# Substitutions in an antibody Fv against a helix-turn-helix transcriptional regulator

The starting design is an antibody Fv that sits, mainly through its three VH loops, on a helix-turn-helix transcriptional regulator from Hyphomonadaceae. All structures and reported effects are computed, not measured.

Target (possibly one domain of the protein): MTRKPDPSVDYQIGQRIRSARIEASMTQSDLGQALGCSSQQIHKYERGSNRVSAGTLFIIAEALGQNLEWFFLDAKKPDAVQFSGSYQIH

Starting design: VH: QVHLEESGGGLVKPGGSLRLSCVASGFKFKIFVMSWIRQAPGKGLEWLSYIGLRSGSISNADSMKGRFTISRDNARSSLYLQVHSLRVEDTAVYYCARSLGALPDGRGIFDHWGQGTLVTVSS VL: QSALTQPPSASGTPGQRVTISCSGSSSNSGENLVHWYQQLPGTAPKLLIYSNNERSSGVPDRFSGSRSGTSASLAISGLRSEDEADYYCAALNIKTWTTVFGTGTKVTVL

In silico complex, binder last:
Amino acid sequence: MTRKPDPSVDYQIGQRIRSARIEASMTQSDLGQALGCSSQQIHKYERGSNRVSAGTLFIIAEALGQNLEWFFLDAKKPDAVQFSGSYQIH
Amino acid sequence: QVHLEESGGGLVKPGGSLRLSCVASGFKFKIFVMSWIRQAPGKGLEWLSYIGLRSGSISNADSMKGRFTISRDNARSSLYLQVHSLRVEDTAVYYCARSLGALPDGRGIFDHWGQGTLVTVSS
Amino acid sequence: QSALTQPPSASGTPGQRVTISCSGSSSNSGENLVHWYQQLPGTAPKLLIYSNNERSSGVPDRFSGSRSGTSASLAISGLRSEDEADYYCAALNIKTWTTVFGTGTKVTVL
Repeated sequence: MTRKPDPSVDYQIGQRIRSARIEASMTQSDLGQALGCSSQQIHKYERGSNRVSAGTLFIIAEALGQNLEWFFLDAKKPDAVQFSGSYQIH
Repeated sequence: QVHLEESGGGLVKPGGSLRLSCVASGFKFKIFVMSWIRQAPGKGLEWLSYIGLRSGSISNADSMKGRFTISRDNARSSLYLQVHSLRVEDTAVYYCARSLGALPDGRGIFDHWGQGTLVTVSS
Repeated sequence: QSALTQPPSASGTPGQRVTISCSGSSSNSGENLVHWYQQLPGTAPKLLIYSNNERSSGVPDRFSGSRSGTSASLAISGLRSEDEADYYCAALNIKTWTTVFGTGTKVTVL
């Protein structure tokens, strides 16, 4: 039986997408245009009701002018090796 | 009323260099993937390079072999192609084009094109 | 790397149906979306069909696209003299993040 992703992580990623979009002075339609998807799809990402793949999140980060790790800043990882100076993206 | 206008073409000798420009209007330039595509006289289309949103990642065709450099200036809504060490086979019309979107489903869809600028490489 | 193969030419008389094939080497076969461009003589290319079968804005419904396996097809029904142009397919190679165009097909209206 496959373990489902943690919904609260998807929700926090969505809130971070929304925050960065607003800070970039972009509407949901603007971000949808940048990605080539609908504003309704952006809305679903921001609510956490659609999971964002890592590849899509990479492109969202580029569109919003954010580092990829910014979208995970309140999401807890298991206790794991921390990197300083430079970091590795999954 | 998306508009793309290329410039900077002309006659140049082999070994020479040119800087091609494309000025965009009618859309939020900085959030679109942009490309250069060329067409030699009587030949087909050849994609050269993508440049990502906000001057993000760059993808190049193997044919560029480090002689061509794509860049953008988002403040001026401008796309550039610096071409070096030109050869006769680089003679072509050079087009700038906009991708429909940055995701894989849309990146390869060029929904708006300029009219092109001719580069002629001849002795 | 590998170009998409198109027939070099196709022809028909006004009112006929013309089809143009587009085939490539396998990659994520069946996963690569195919797009079609029309280039009228002396002009820049124009997006005609995207994502295998979606018509771009303003494109008449006599133009249609389809996909079967690793091959795509553009059909022009009710052929008109203004359809005389070069037609190119294109796809993003998702392994390399590069676009390849087809070799091009010149459509002649007899």

Numbering is sequential along each chain, not by an antibody scheme. In CDR-H1, VH K28 forms a salt bridge with target D30, VH I31 rests on target M26 and A34, and VH F32 lies against target Q33. In CDR-H2, VH L53, R54 and S57 cover a helix end at target E62, A63 and L64. In CDR-H3, VH A102 and L103 make backbone hydrogen bonds to target A34 and L35.

Each variant is made from, and compared with, the running best.

## VH L103F

The predicted consequence of VH L103F for complex formation is a large loss. The leucine bonds to the backbone of target L35 and nestles against target L35, T56 and I59. With phenylalanine, no reliable binding pose emerges. Both side chains are hydrophobic, so shape is the likely problem: a rigid ring may not fit where a branched chain does.

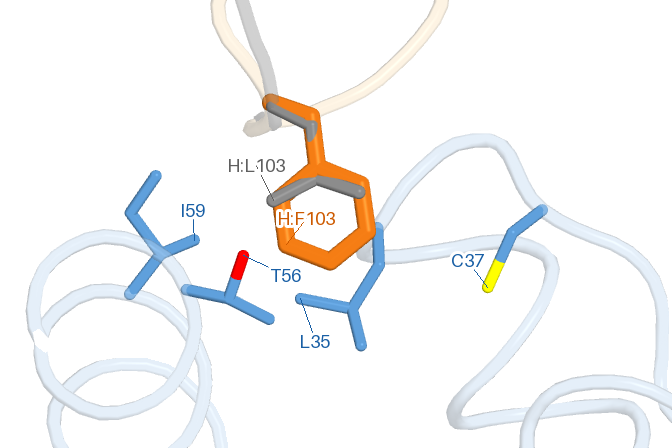
VH L103F beside target L35, C37, T56 and I59, with the old side chain gray, the new one orange and target residues blue. In every panel, a dashed line is a polar contact in that particular model; only those that persist from model to model count as bonds in the text.

## VH L53I+G101P

Under VH L53I+G101P, predicted binding is much worse. VH L53 lies on target E62 and A63, while VH G101 only grazes target Q33 through G36. The variant cannot be placed with confidence. Proline could distort CDR-H3 just before its backbone hydrogen bonds, but neither substitution is isolated here.

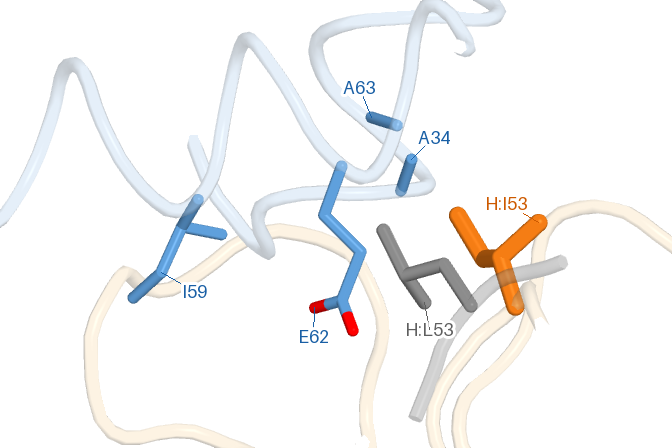
VH L53I with target A34, I59, E62 and A63, the variant laid onto the earlier design's pose.

## VH L53P

As a variant of the running best, VH L53P is predicted to be a stronger binder. Proline keeps leucine's contact with target A63, although the one with target E62 drops away in this model. Its compact ring may suit the small alanine or steady CDR-H2. The substitution is carried forward.

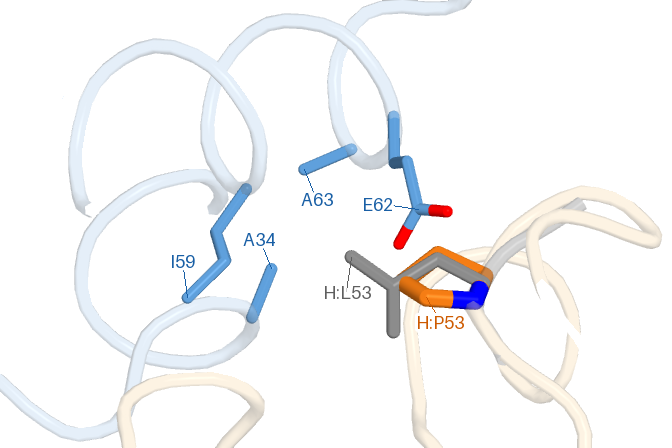
VH L53P with target A34, I59, E62 and A63.

## VL S56P

Relative to the running best, VL S56P gives a roughly equivalent binder in the prediction. Neither serine nor proline at this CDR-L2 position touches the target consistently, which fits the result. Serine stays.

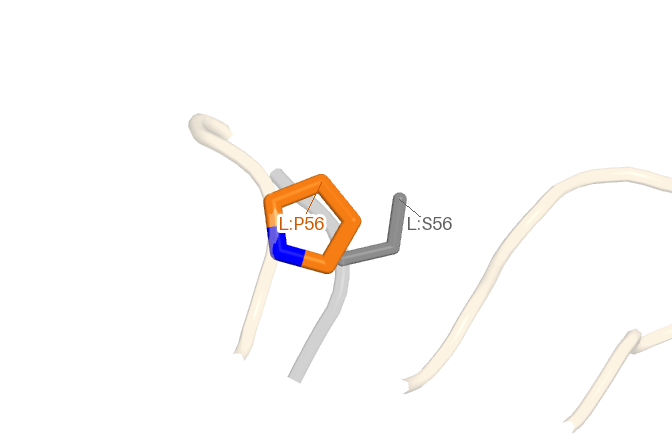
VL S56P, with no target residue close enough to draw.

## VH G101N

The modelled grip of the VH G101N variant loosens sharply. Glycine skims target Q33, A34, L35 and G36, whereas asparagine leaves the pose uncertain. There may be no room for a side chain, or the loop may need a backbone shape that glycine adopts easily. Either reading also fits the earlier variant containing VH G101P.

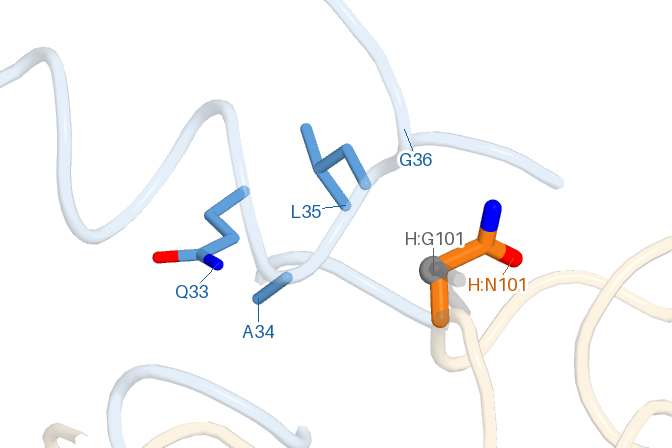
VH G101N with target Q33, A34, L35 and G36.

## VH D105E

For VH D105E, the computed effect on complex formation is a gain. Neither acid at this CDR-H3 position makes a lasting target contact. Elsewhere, VH R54 gains a contact with target G65 and VL W97 loses one with target I59. The effect may be indirect, as the contacts do not clearly explain it. The running best becomes VH L53P+D105E.

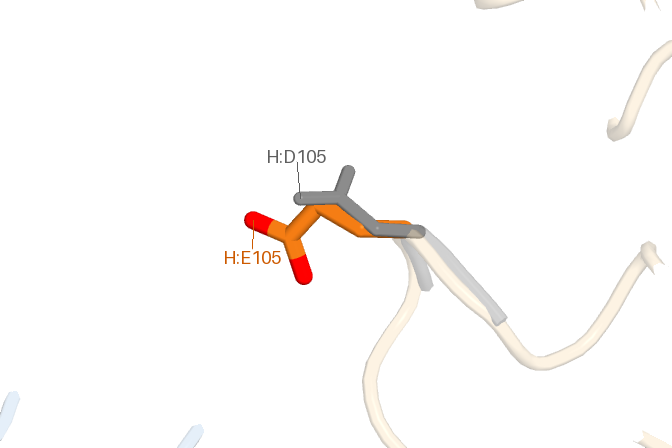
VH D105E, with no target residue near enough to show.

## VH S57E

Under VH S57E, binding is expected to be far worse. In the running best, the serine hydrogen-bonds to target E62 through both its backbone and its side chain. Glutamate keeps only the backbone bond and brings a negative charge close to that of target E62. Repulsion and the lost bond probably both contribute.

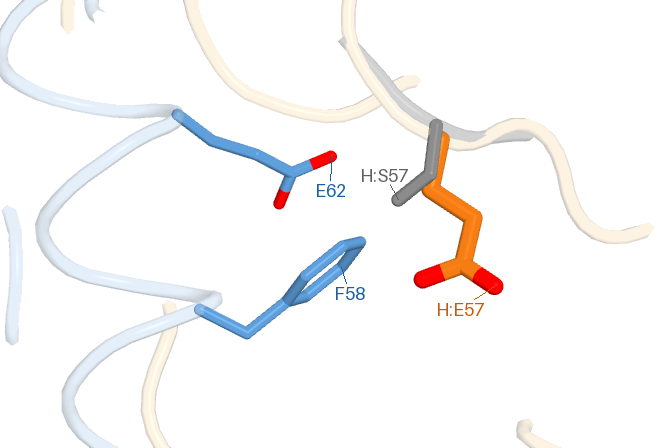
VH S57E with target F58 and E62.

## VL S56P on the VH L53P+D105E background

As a variant of the current running best, VL S56P is predicted to bind about equally well. The position again makes no consistent target contact. VL W97 regains target I59 without evident benefit, and the substitution is not kept.

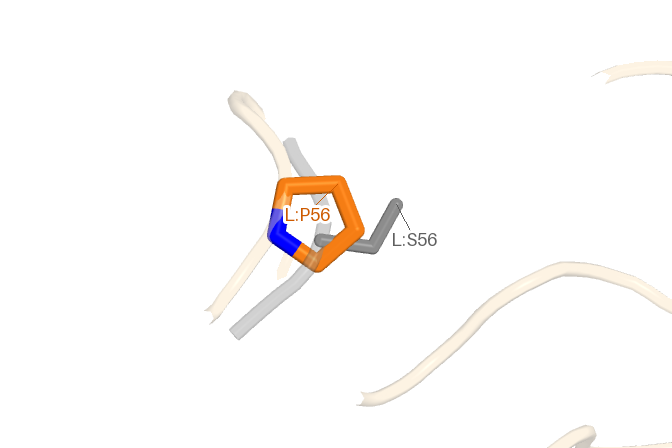
VL S56P on this background, with no target residue within drawing range.

## VH P53E

Relative to the running best, VH P53E makes a much poorer binder by prediction. The proline here touches target E62 as well as A63, and with glutamate no dependable pose is found. A carboxylate is plausibly unwelcome between an acid and a methyl group, and any loop restraint from proline is also gone.

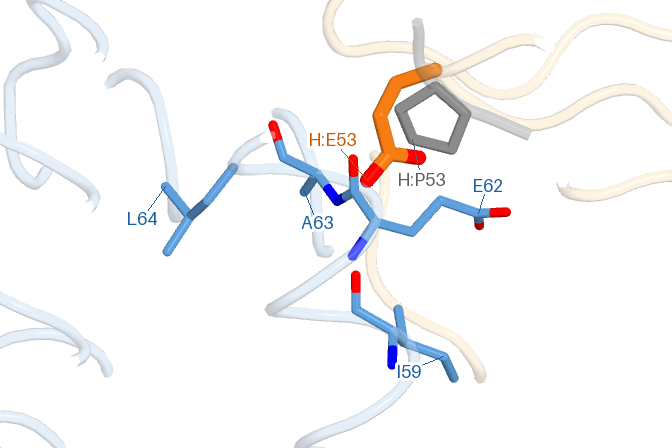
VH P53E with target I59, E62, A63 and L64, the variant overlaid on the earlier design's pose.

## VH F32T

The predicted grip of the VH F32T variant neither tightens nor loosens appreciably. The shorter threonine gives up phenylalanine's steady contact with target Q33, while VL W97 picks up target I59. An aromatic ring therefore seems dispensable at this position. The running best is unchanged.

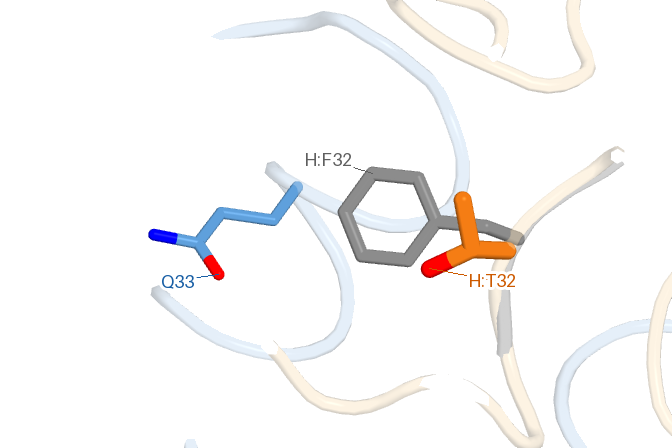
VH F32T with target Q33.

## VH A102Y

The modelled consequence of VH A102Y for complex formation is a heavy loss. The alanine backbone hydrogen-bonds to the backbones of target A34 and L35, and the tyrosine variant has no well-defined pose. Such bonds require close approach, which a bulky ring probably prevents.

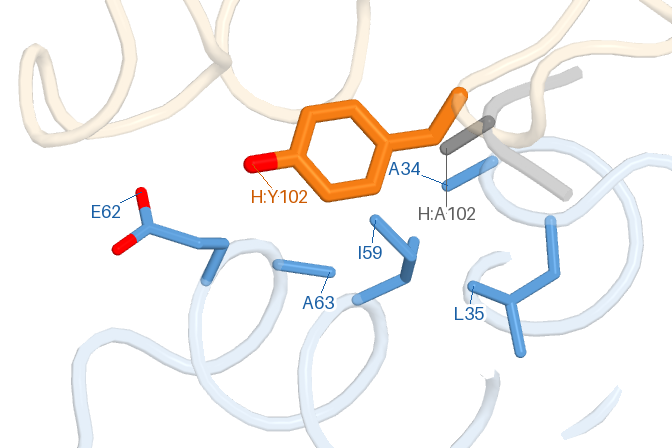
VH A102Y with target A34, L35, I59, E62 and A63.

## VH R54Y

Under VH R54Y, computed binding is much worse. Arginine hydrogen-bonds to the backbone of target A63 and lies along target A63, L64 and G65. Tyrosine retains all of these and adds target E62, so the contacts alone do not explain the loss. One possibility is that arginine's positive charge suits the end of this helix, where backbone carbonyls carry partial negative charge.

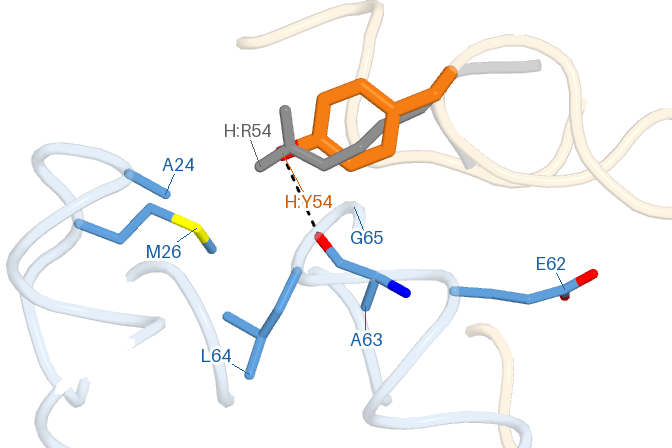
VH R54Y with target A24, M26, E62, A63, L64 and G65.

## VH F32L+L100F

As a variant of the running best, VH F32L+L100F is expected to be a stronger binder. VH L32 maintains the contact with target Q33. In CDR-H3, VH L100 only brushes target Q33 and G36, whereas VH F100 settles against G36. VL W97 also regains target I59. Glycine leaves its backbone exposed to a flat ring, which may help, but the gain cannot be assigned to either substitution alone. Both are carried forward.

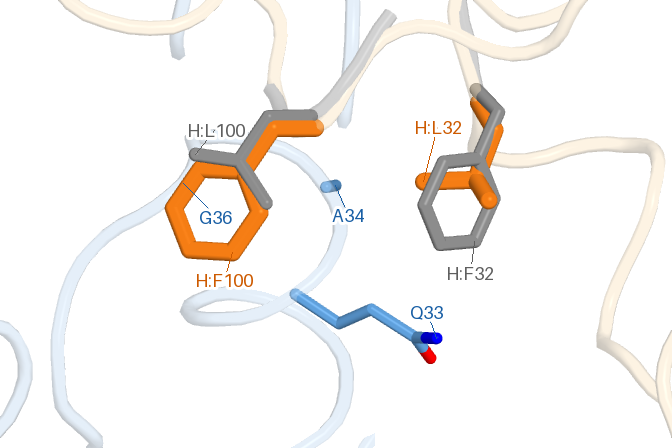
VH F32L+L100F with target Q33, A34 and G36.

## VH K28G

Relative to the running best, VH K28G yields a far poorer predicted binder. Lysine lies against target D30 and forms a salt bridge with it; with glycine, the pose becomes unreliable. The charge pair probably anchors this edge of the interface, although glycine may also make CDR-H1 more flexible.

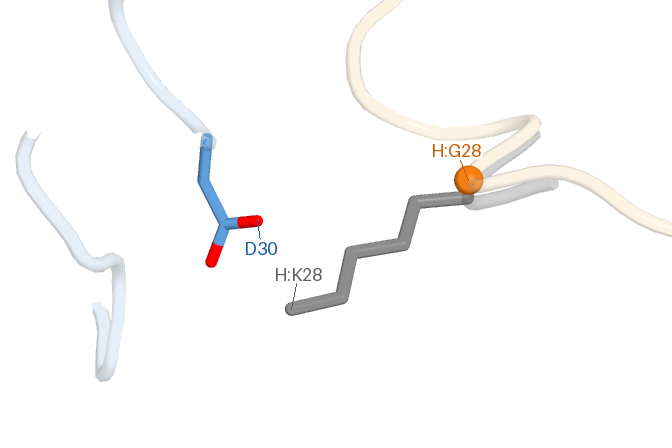
VH K28G with target D30, the variant superimposed on the earlier design's pose.

## VH L32H+F100K

The computed grip of the VH L32H+F100K variant loosens. Histidine touches target Q33 as leucine does, but lysine trades phenylalanine's packing on target G36 for glancing contact with Q33 and G36. VH P53 gains a contact with target E62. Loss of the ring is a plausible cause, though the two substitutions are not separated. Neither is kept.

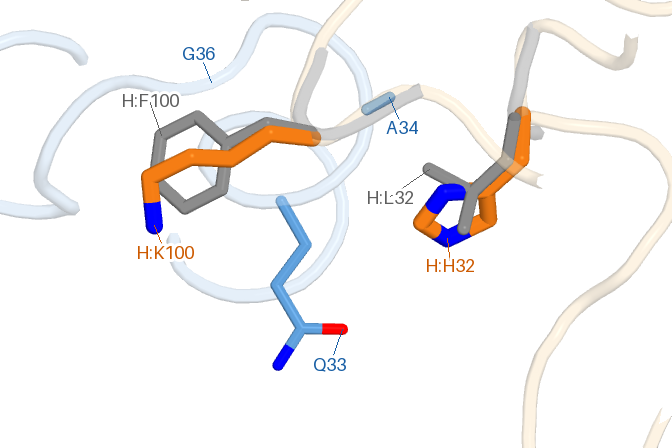
VH L32H+F100K with target Q33, A34 and G36.

## VH S57D

For VH S57D, the predicted effect on complex formation is a loss. Aspartate still touches target E62 but makes neither of serine's hydrogen bonds, and a new contact between VH I31 and target Q33 does not compensate. As with glutamate, an acid appears poorly matched to this acidic neighbour. Serine stays.

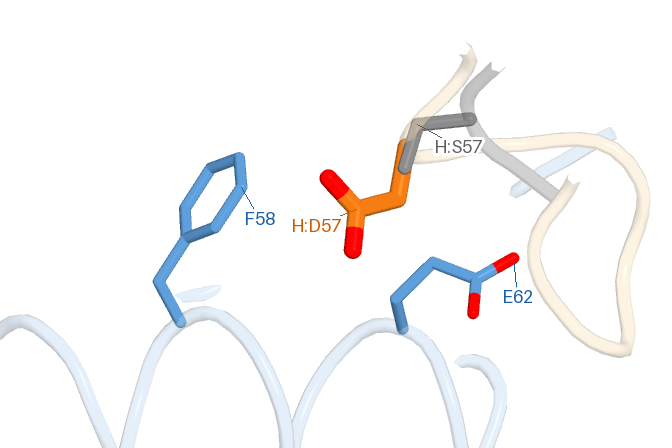
VH S57D with target F58 and E62.

## Overall best design

The overall best carries VH F32L+L53P+L100F+D105E, with VL unchanged. Its interface is modelled with confidence, and it is predicted to bind far better than the starting design.

Final design: VH: QVHLEESGGGLVKPGGSLRLSCVASGFKFKILVMSWIRQAPGKGLEWLSYIGPRSGSISNADSMKGRFTISRDNARSSLYLQVHSLRVEDTAVYYCARSFGALPEGRGIFDHWGQGTLVTVSS VL: QSALTQPPSASGTPGQRVTISCSGSSSNSGENLVHWYQQLPGTAPKLLIYSNNERSSGVPDRFSGSRSGTSASLAISGLRSEDEADYYCAALNIKTWTTVFGTGTKVTVL

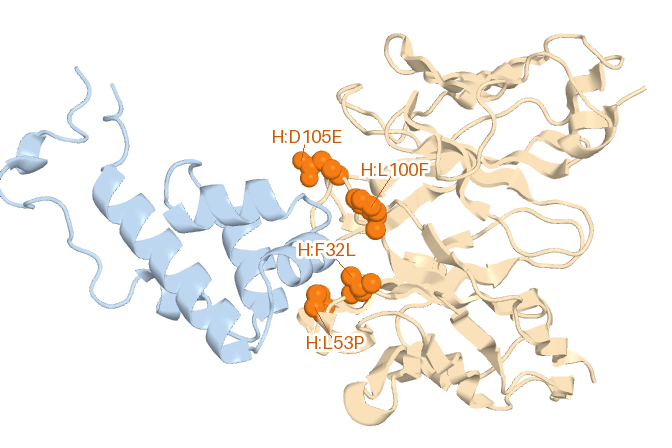
The final complex, with the target pale blue, the binder pale orange and side chains that differ from the start as orange spheres.

## What the predictions favor against this target

The predictions favor a close backbone fit of CDR-H3 to target A34 and L35, with glycine at VH 101, a small residue at VH 102 and leucine at VH 103 against target L35, T56 and I59. Around this core, they favor lysine at VH 28 for target D30, compact proline at VH 53 on target A63, arginine at VH 54 at the helix end, and serine at VH 57 bonding to target E62.

Phenylalanine at VH 100, over target G36, is favored together with leucine at VH 32, a position that also tolerates threonine. Glutamate at VH 105 helps for unclear reasons, while proline at VL 56 makes little difference.

The changes to avoid are added bulk at VH 101 to 103, acids at VH 53 or 57 near target E62, and loss of the basic side chains at VH 28 and 54.